# Tuning an antibody Fv against mouse CD33

The target was the Ig-like V-type domain of mouse myeloid cell surface antigen CD33: QDLEFQLVAPESVTVEEGLCVHVPCSVFYPSIKLTLGPVTGSWLRKGVSLHEDSPVATSDPRQLVQKATQGRFQLLGDPQKHDCSLFIRDAQKNDTGMYFFRVV

The starting binder was an antibody Fv: VH: QLQLQESGPGLVKPSETLTLTCTVSGGSISSDYYNWVWIRQPPGKGLEWIGHIDGGGFTYYNPSLKSRVTVSVDTSKNQFSLKLNSVAATDTALYYCARADFYSRSRFGMIWGQGTLVTVSS VL: QSALTQPASVSGSPGQSITISCTGTSSFIRFSNFLSWYQQHPGKAPELMIYKASKRPSGVSDRFSGSKSGNTASLTISGLQAEDEADYYCSSLALGHRWVFGGGTKLTVL

Predicted complex (target, then binder):
Amino acid sequence: QDLEFQLVAPESVTVEEGLCVHVPCSVFYPSIKLTLGPVTGSWLRKGVSLHEDSPVATSDPRQLVQKATQGRFQLLGDPQKHDCSLFIRDAQKNDTGMYFFRVV
Amino acid sequence: QLQLQESGPGLVKPSETLTLTCTVSGGSISSDYYNWVWIRQPPGKGLEWIGHIDGGGFTYYNPSLKSRVTVSVDTSKNQFSLKLNSVAATDTALYYCARADFYSRSRFGMIWGQGTLVTVSS
Amino acid sequence: QSALTQPASVSGSPGQSITISCTGTSSFIRFSNFLSWYQQHPGKAPELMIYKASKRPSGVSDRFSGSKSGNTASLTISGLQAEDEADYYCSSLALGHRWVFGGGTKLTVL
């Protein structure tokens, strides 16, 4: 079933290098999706990498995350509870970019 | 075809609990696509969201009312309900139930009941 | 709780076009797919006029149009008619799954 999902999150966040930031996020999808199987979610970086789509954080234990963010980006929210909140620790200047969330 | 009808007391005394019920006809409350919403409008004033419950049973409440409000569903009666504790004169309002859809391309928005006036007075 | 700001009233003459504004943060307006407009005649329940900022439901006159630019959404009514006299509310969905309504705008047709 291919219904639109929506999210609400801060347009931008700013964090000093080396510090942590919590990014609050709510995700909206019809509850029928919960009956079709486990709902997982992933944060991805909008980049120029062609044909690659590795997340920076995910709730799917089988999915590999980008090596540069491994251990620093954590999906704190449970997408099955409509929460997409992201925690970033030890922020680095190279983390600067556009990010989006995908529900599966 | 879908219709929502609020029912409950028109008069409630201060400090008592207001209970309203919304009966859904022409559709199923157990649908996983919709949110079931309570909104109120004090006389001559604007719309205020009270709270809602989604198809998965998650409830969300206006922070200004959160300590006093409960929304629940009775699927066997195709109804959802509002309980507002410890009412005061400022809770006098026209109370609406609604079905909200913000997931589909063609059904987005709220379908509202006709509203029921509740007066809080001694 | 209104995080959406509307003028308290607007007025126009029959045949004119008028615009009602709704201003909020970018999460409510610019980056939101939940921005909607409701019309409420006296004694009646609100009716959906515009959803997703610019889309009209079936049965709503094409005299009603919606748009947004930056953090301001606009409802425009062209060819103003007496029956357009009503209260108008913008609405959006906020972080924490909270519905918000603007304070409402009373449209008077002179």

The site ran from target Gln1 to Glu11 and Pro24 to Thr35, plus the loop from Gln80 to His82. Both antibody chains converged on target Phe28. The heavy chain also covered target Tyr29 to Ile32, while the light chain reached target Glu4, Gln6, Val8 and Glu11. Numbering here is sequential along each chain and follows no antibody scheme.

All structures and binding outcomes below were predicted by a model, and none was measured. Each variant was built on the current lead, initially the starting Fv, and compared with it.

## CDR-H2 and CDR-L1

With heavy D54Y + G56Q, computed binding went down sharply. Heavy Asp54 had only grazed target Ser31 and His82, and the backbone of heavy Gly56 had hydrogen-bonded to that serine. The variant could not be placed reliably, so its contacts were unknown. Two larger side chains may have crowded or reshaped this glycine-rich turn, but neither swap was tested alone.

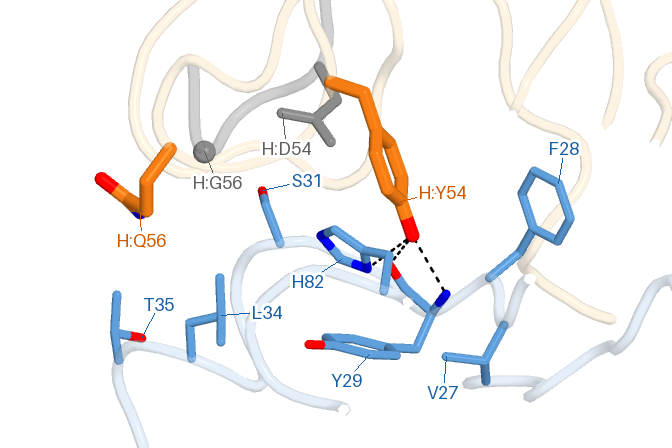
Heavy D54Y + G56Q near target Ser31, Leu34 and His82, with old side chains in gray, new ones in orange and target residues in blue. Only one of the repeated predictions is pictured each time, with dashes for its possible hydrogen bonds; only those that persist from model to model count as bonds in the text.

Light S26N left predicted affinity about the same. The serine had hydrogen-bonded to target Glu11, and the asparagine did likewise while also resting against it. Either donor apparently suited the carboxylate, and the swap was not kept.

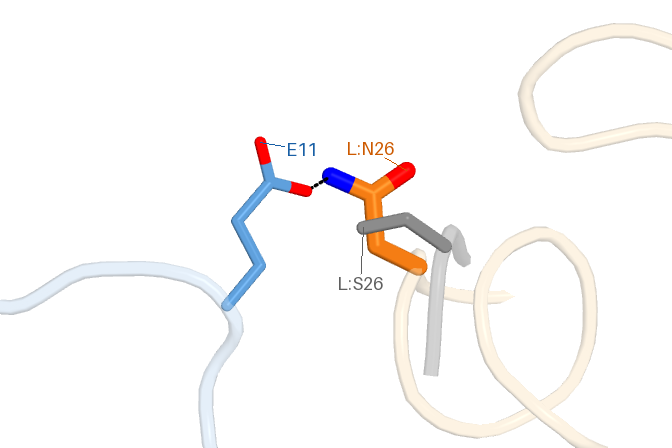
Light S26N beside target Glu11.

Light N33S performed on a par with the current lead in silico. Serine preserved the hydrogen bond to target Gln6 but gave up the asparagine's packing against it, which suggested that this packing mattered little. Light Asn33 stayed.

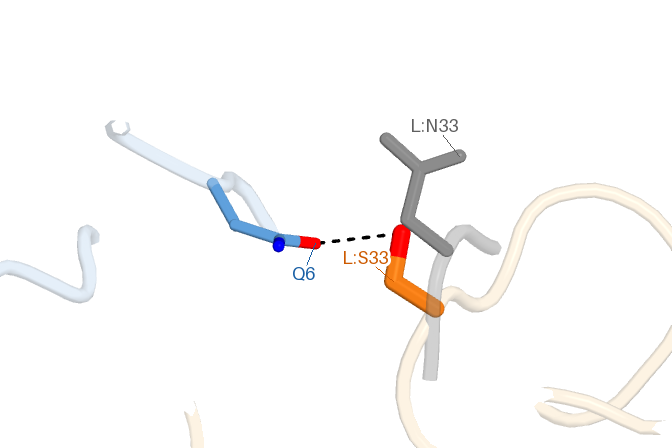
Light N33S beside target Gln6.

## Around target Phe28 and His82

Light H97R was predicted to destabilize the complex. The histidine had lain against target Phe28 and His82 and hydrogen-bonded to the target backbone at Val27 and His82. No trustworthy pose emerged for arginine. A long, flexible cation was probably a poor substitute for a compact ring that could pack and hydrogen-bond at once.

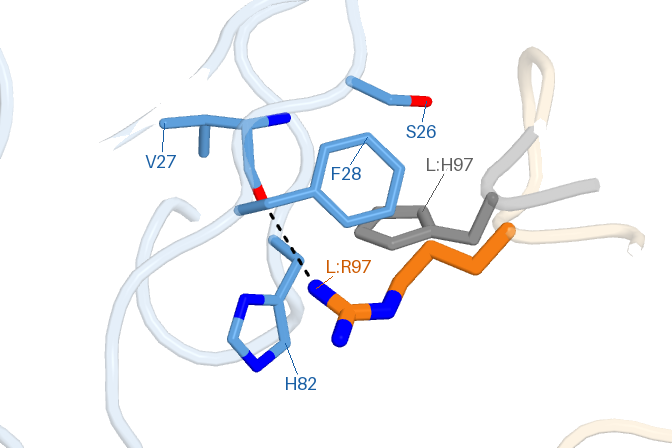
Light H97R with target Ser26, Val27, Phe28 and His82.

Predicted affinity fell with heavy Y103E. The tyrosine had covered target Phe28, Tyr29 and Pro30 and hydrogen-bonded to the backbone of Tyr29. Where the glutamate sat was uncertain, but a carboxylate would be costly to bury against such a largely nonpolar surface.

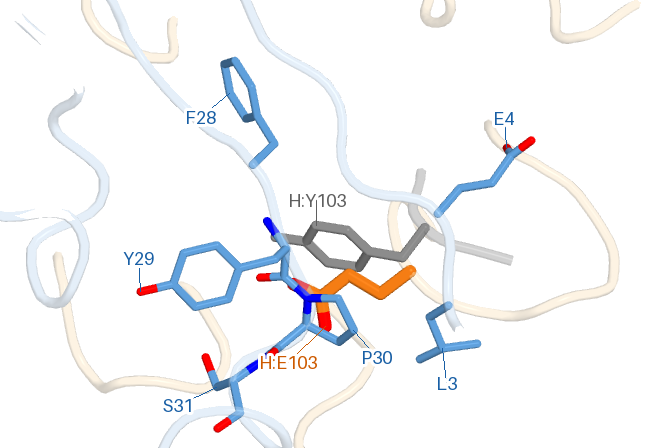
Heavy Y103E, laid onto the earlier design's pose, near target Phe28, Tyr29 and Pro30.

Heavy Y33F + Y103V underperformed in silico. Heavy Tyr33 had leaned on target Leu3 and Ile32, and neither new residue could be located with confidence. Valine may have been too short to span the surface under heavy Tyr103, although the hydroxyl lost at heavy position 33 could also have contributed.

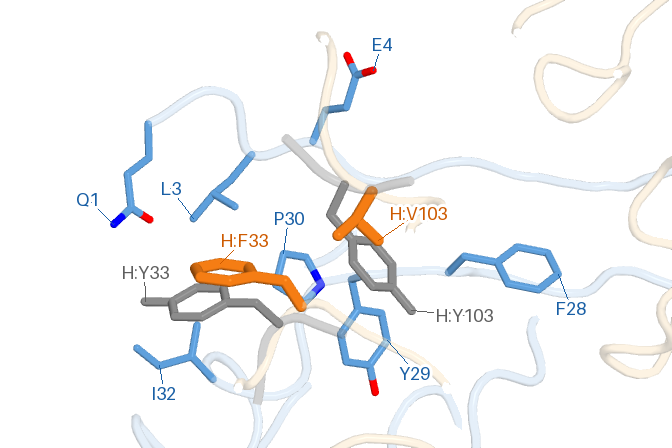
Heavy Y33F + Y103V among target Leu3, Phe28, Tyr29, Pro30 and Ile32.

For heavy F58I + light H97A, computed binding went down. Heavy Phe58 had contacted target Lys81 and His82, so together the swaps removed two rings from around target His82. The binding geometry was left unresolved. Lost packing was a plausible cause, but it could not be divided between the swaps.

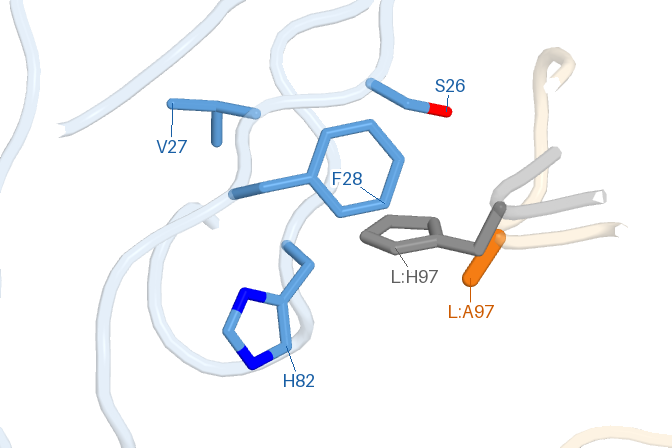
Light H97A near target Val27, Phe28 and His82.

## The Glu11 salt bridge and heavy positions 35 and 103

Light R30K made little difference to computed binding. Lysine formed a salt bridge with target Glu11 just as arginine had, so either positive side chain seemed adequate. The starting Fv remained the current lead.

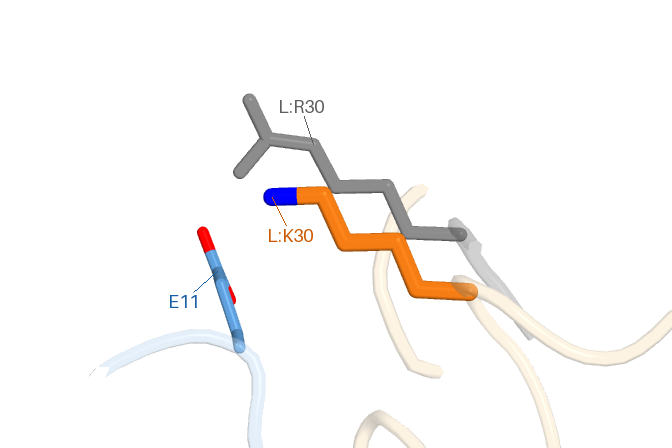
Light R30K beside target Glu11.

Predicted affinity held steady with heavy N35S + Y103F. Neither residue at heavy position 35 made lasting contact with the target. Heavy Phe103 still covered target Phe28, Tyr29 and Pro30, without the tyrosine's hydrogen bond. Elsewhere, heavy Arg105 gained packing and a salt bridge with target Asp2, and light Phe31 reached target Ala9, while heavy Asp32 lost a backbone hydrogen bond to target Ile32. These shifts may have cancelled out, and the variant was set aside.

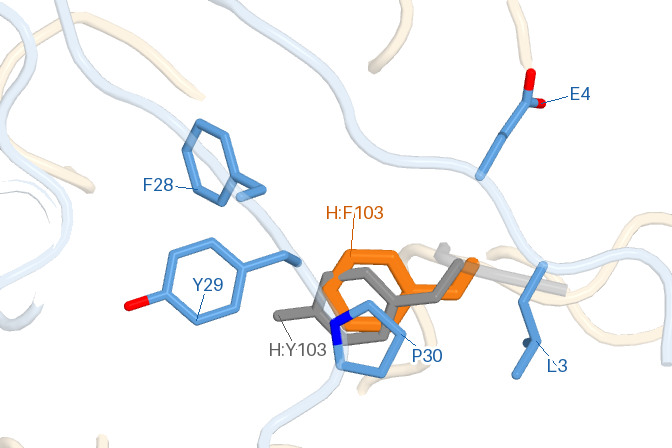
Heavy Y103F near target Leu3, Glu4, Phe28, Tyr29 and Pro30.

Heavy N35Y + Y103F outperformed the current lead in silico, and both swaps were carried forward. Heavy Phe103 again kept the ring packing and dropped the hydrogen bond, while heavy Tyr35 now brushed target Phe28. Only position 35 differed from the previous variant, which pointed to tyrosine being preferable to serine there. So faint a contact hardly explained the gain, though the larger ring may have supported the neighbouring loops.

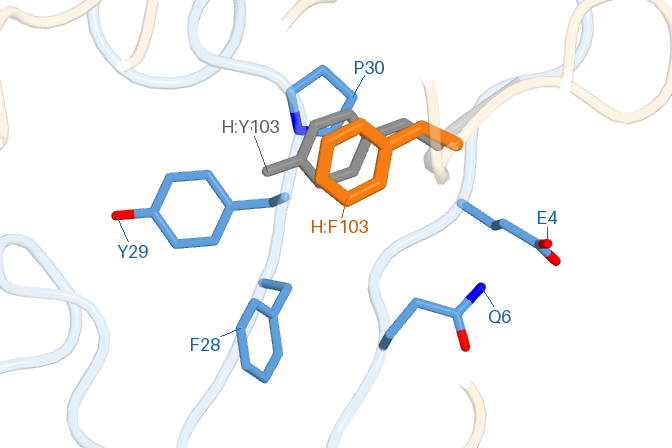
Heavy Y103F near target Glu4, Gln6, Phe28, Tyr29 and Pro30.

## CDR-L3 and CDR-H3

Light L95V + H97K was predicted to destabilize the complex severely and was dropped. Light Leu95 had nestled against target Val8, Pro24 and Cys25, a hydrophobic patch that the shorter valine might not reach, and lysine removed the histidine ring from target Phe28 and His82. With no dependable pose, neither swap could be singled out. Still, every variant that replaced light His97 had lost ground.

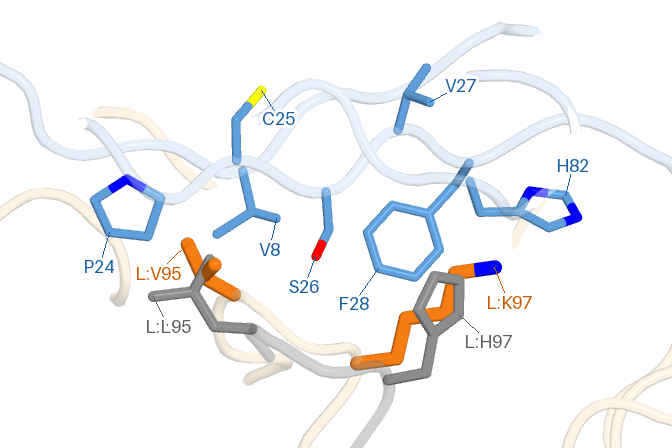
Light L95V + H97K with target Val8, Pro24, Cys25, Phe28 and His82.

With light L93I, predicted affinity rose, and this variant became the current lead. Both isomers sat against target Phe28. Heavy Arg105 picked up packing with target Asp2 and a salt bridge to target Glu4, while heavy Tyr33 lost touch with target Gln1. Moving the branch point may have improved the fit against the ring or subtly shifted the whole Fv.

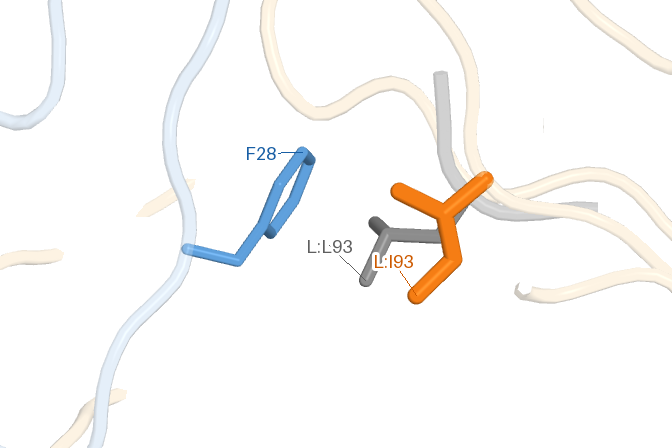
Light L93I beside target Phe28.

The reversion heavy F103Y sent computed binding down, so phenylalanine stayed. Tyrosine covered the same patch and regained its hydrogen bond to the backbone of target Tyr29, but lacked the backbone-to-backbone bond that heavy Phe103 by then made with target Glu4. Heavy Tyr33 also gained packing with target Pro30, and light His97 a hydrogen bond to the backbone of target Val27. This single swap showed a preference for phenylalanine in this background, perhaps because accommodating the hydroxyl displaced the loop.

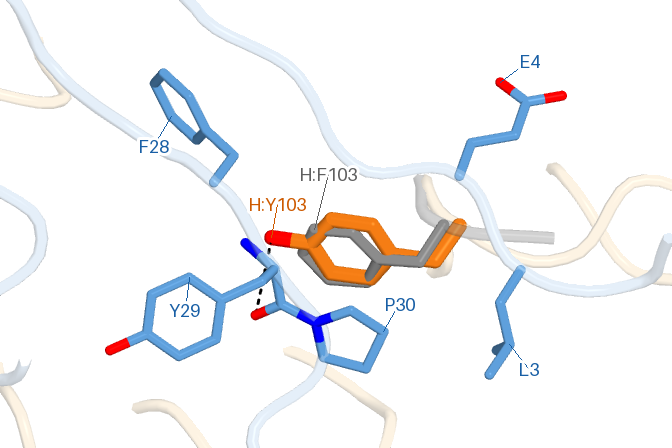
Heavy F103Y with target Glu4, Phe28, Tyr29 and Pro30.

Heavy F102I roughly matched the current lead in silico and was not adopted. Heavy Phe102 had rested on target Phe28 in the starting Fv, but by now it only skimmed target Gln6, and isoleucine only skimmed target Phe28. Packing was lost between heavy Phe58 and target Leu34, and between heavy Arg105 and target Asp2, at no evident cost.

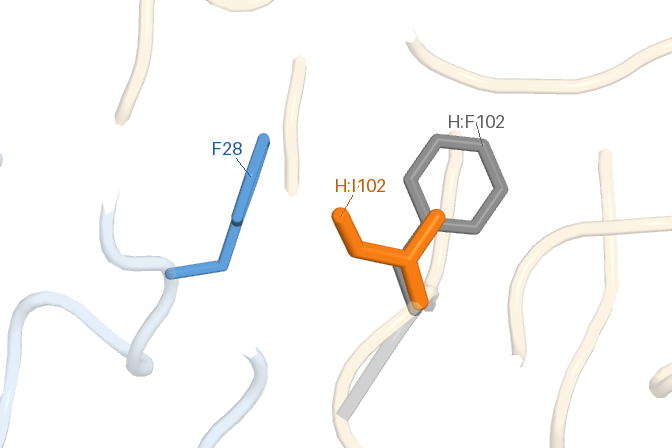
Heavy F102I beside target Phe28.

Light A94G was predicted to stabilize the complex and was kept. Alanine had made glancing contact with target Val8 and Phe28, and glycine added an equally faint touch on target Ser26. Meanwhile, heavy Gly55 lost a backbone hydrogen bond to target Ser31, and light Phe34 lost packing with target Val8. The contacts did not explain the gain. Glycine's backbone freedom may have let CDR-L3 settle more comfortably.

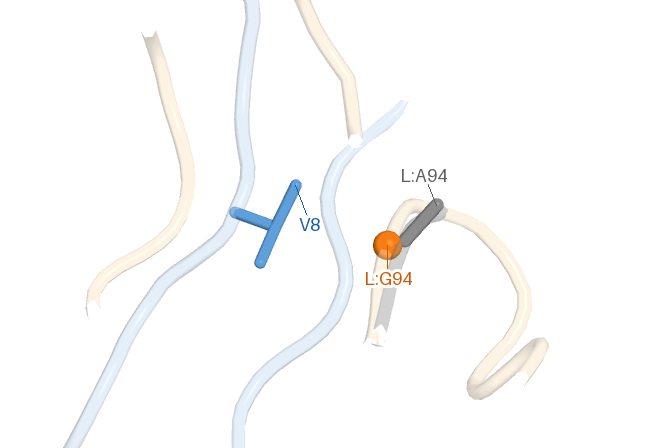
Light A94G beside target Val8.

## The whole interface

The best design carried heavy N35Y + Y103F and light L93I + A94G, and it far outperformed the starting Fv in silico, with a confidently modelled interface.

Its sequence was: VH: QLQLQESGPGLVKPSETLTLTCTVSGGSISSDYYYWVWIRQPPGKGLEWIGHIDGGGFTYYNPSLKSRVTVSVDTSKNQFSLKLNSVAATDTALYYCARADFFSRSRFGMIWGQGTLVTVSS VL: QSALTQPASVSGSPGQSITISCTGTSSFIRFSNFLSWYQQHPGKAPELMIYKASKRPSGVSDRFSGSKSGNTASLTISGLQAEDEADYYCSSIGLGHRWVFGGGTKLTVL

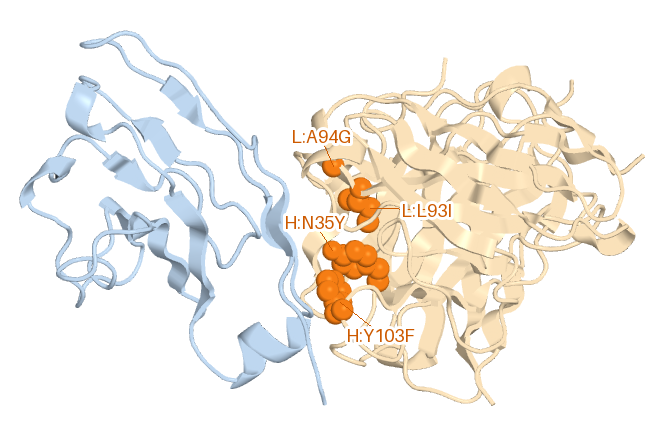
The final complex, with the target in pale blue, the binder in pale orange and the side chains that differ from the start as orange spheres.

Overall, the predictions favored enclosing target Phe28 in aromatic and aliphatic side chains: phenylalanine at heavy 103 and isoleucine at light 93, alongside light Phe34 and His97. Tyrosine at heavy 35 and glycine at light 94 were favored despite making little direct contact. Around this core, the best design kept light Leu95 on the target's Val8 patch, heavy Phe58 against target Lys81 and His82, and heavy Asp32 and Tyr33 against target Ile32.

The polar edge was more forgiving. It accepted arginine or lysine at light 30 opposite target Glu11, and serine or asparagine at light 26 and 33. Light Lys52, which paired with target Glu4, was never varied.

The predictions argued against glutamate at heavy 103 and against replacing light His97. On the less certain evidence of paired swaps, they also disfavored bulk at heavy 54 and 56, and smaller side chains at heavy 58, heavy 103 and light 95.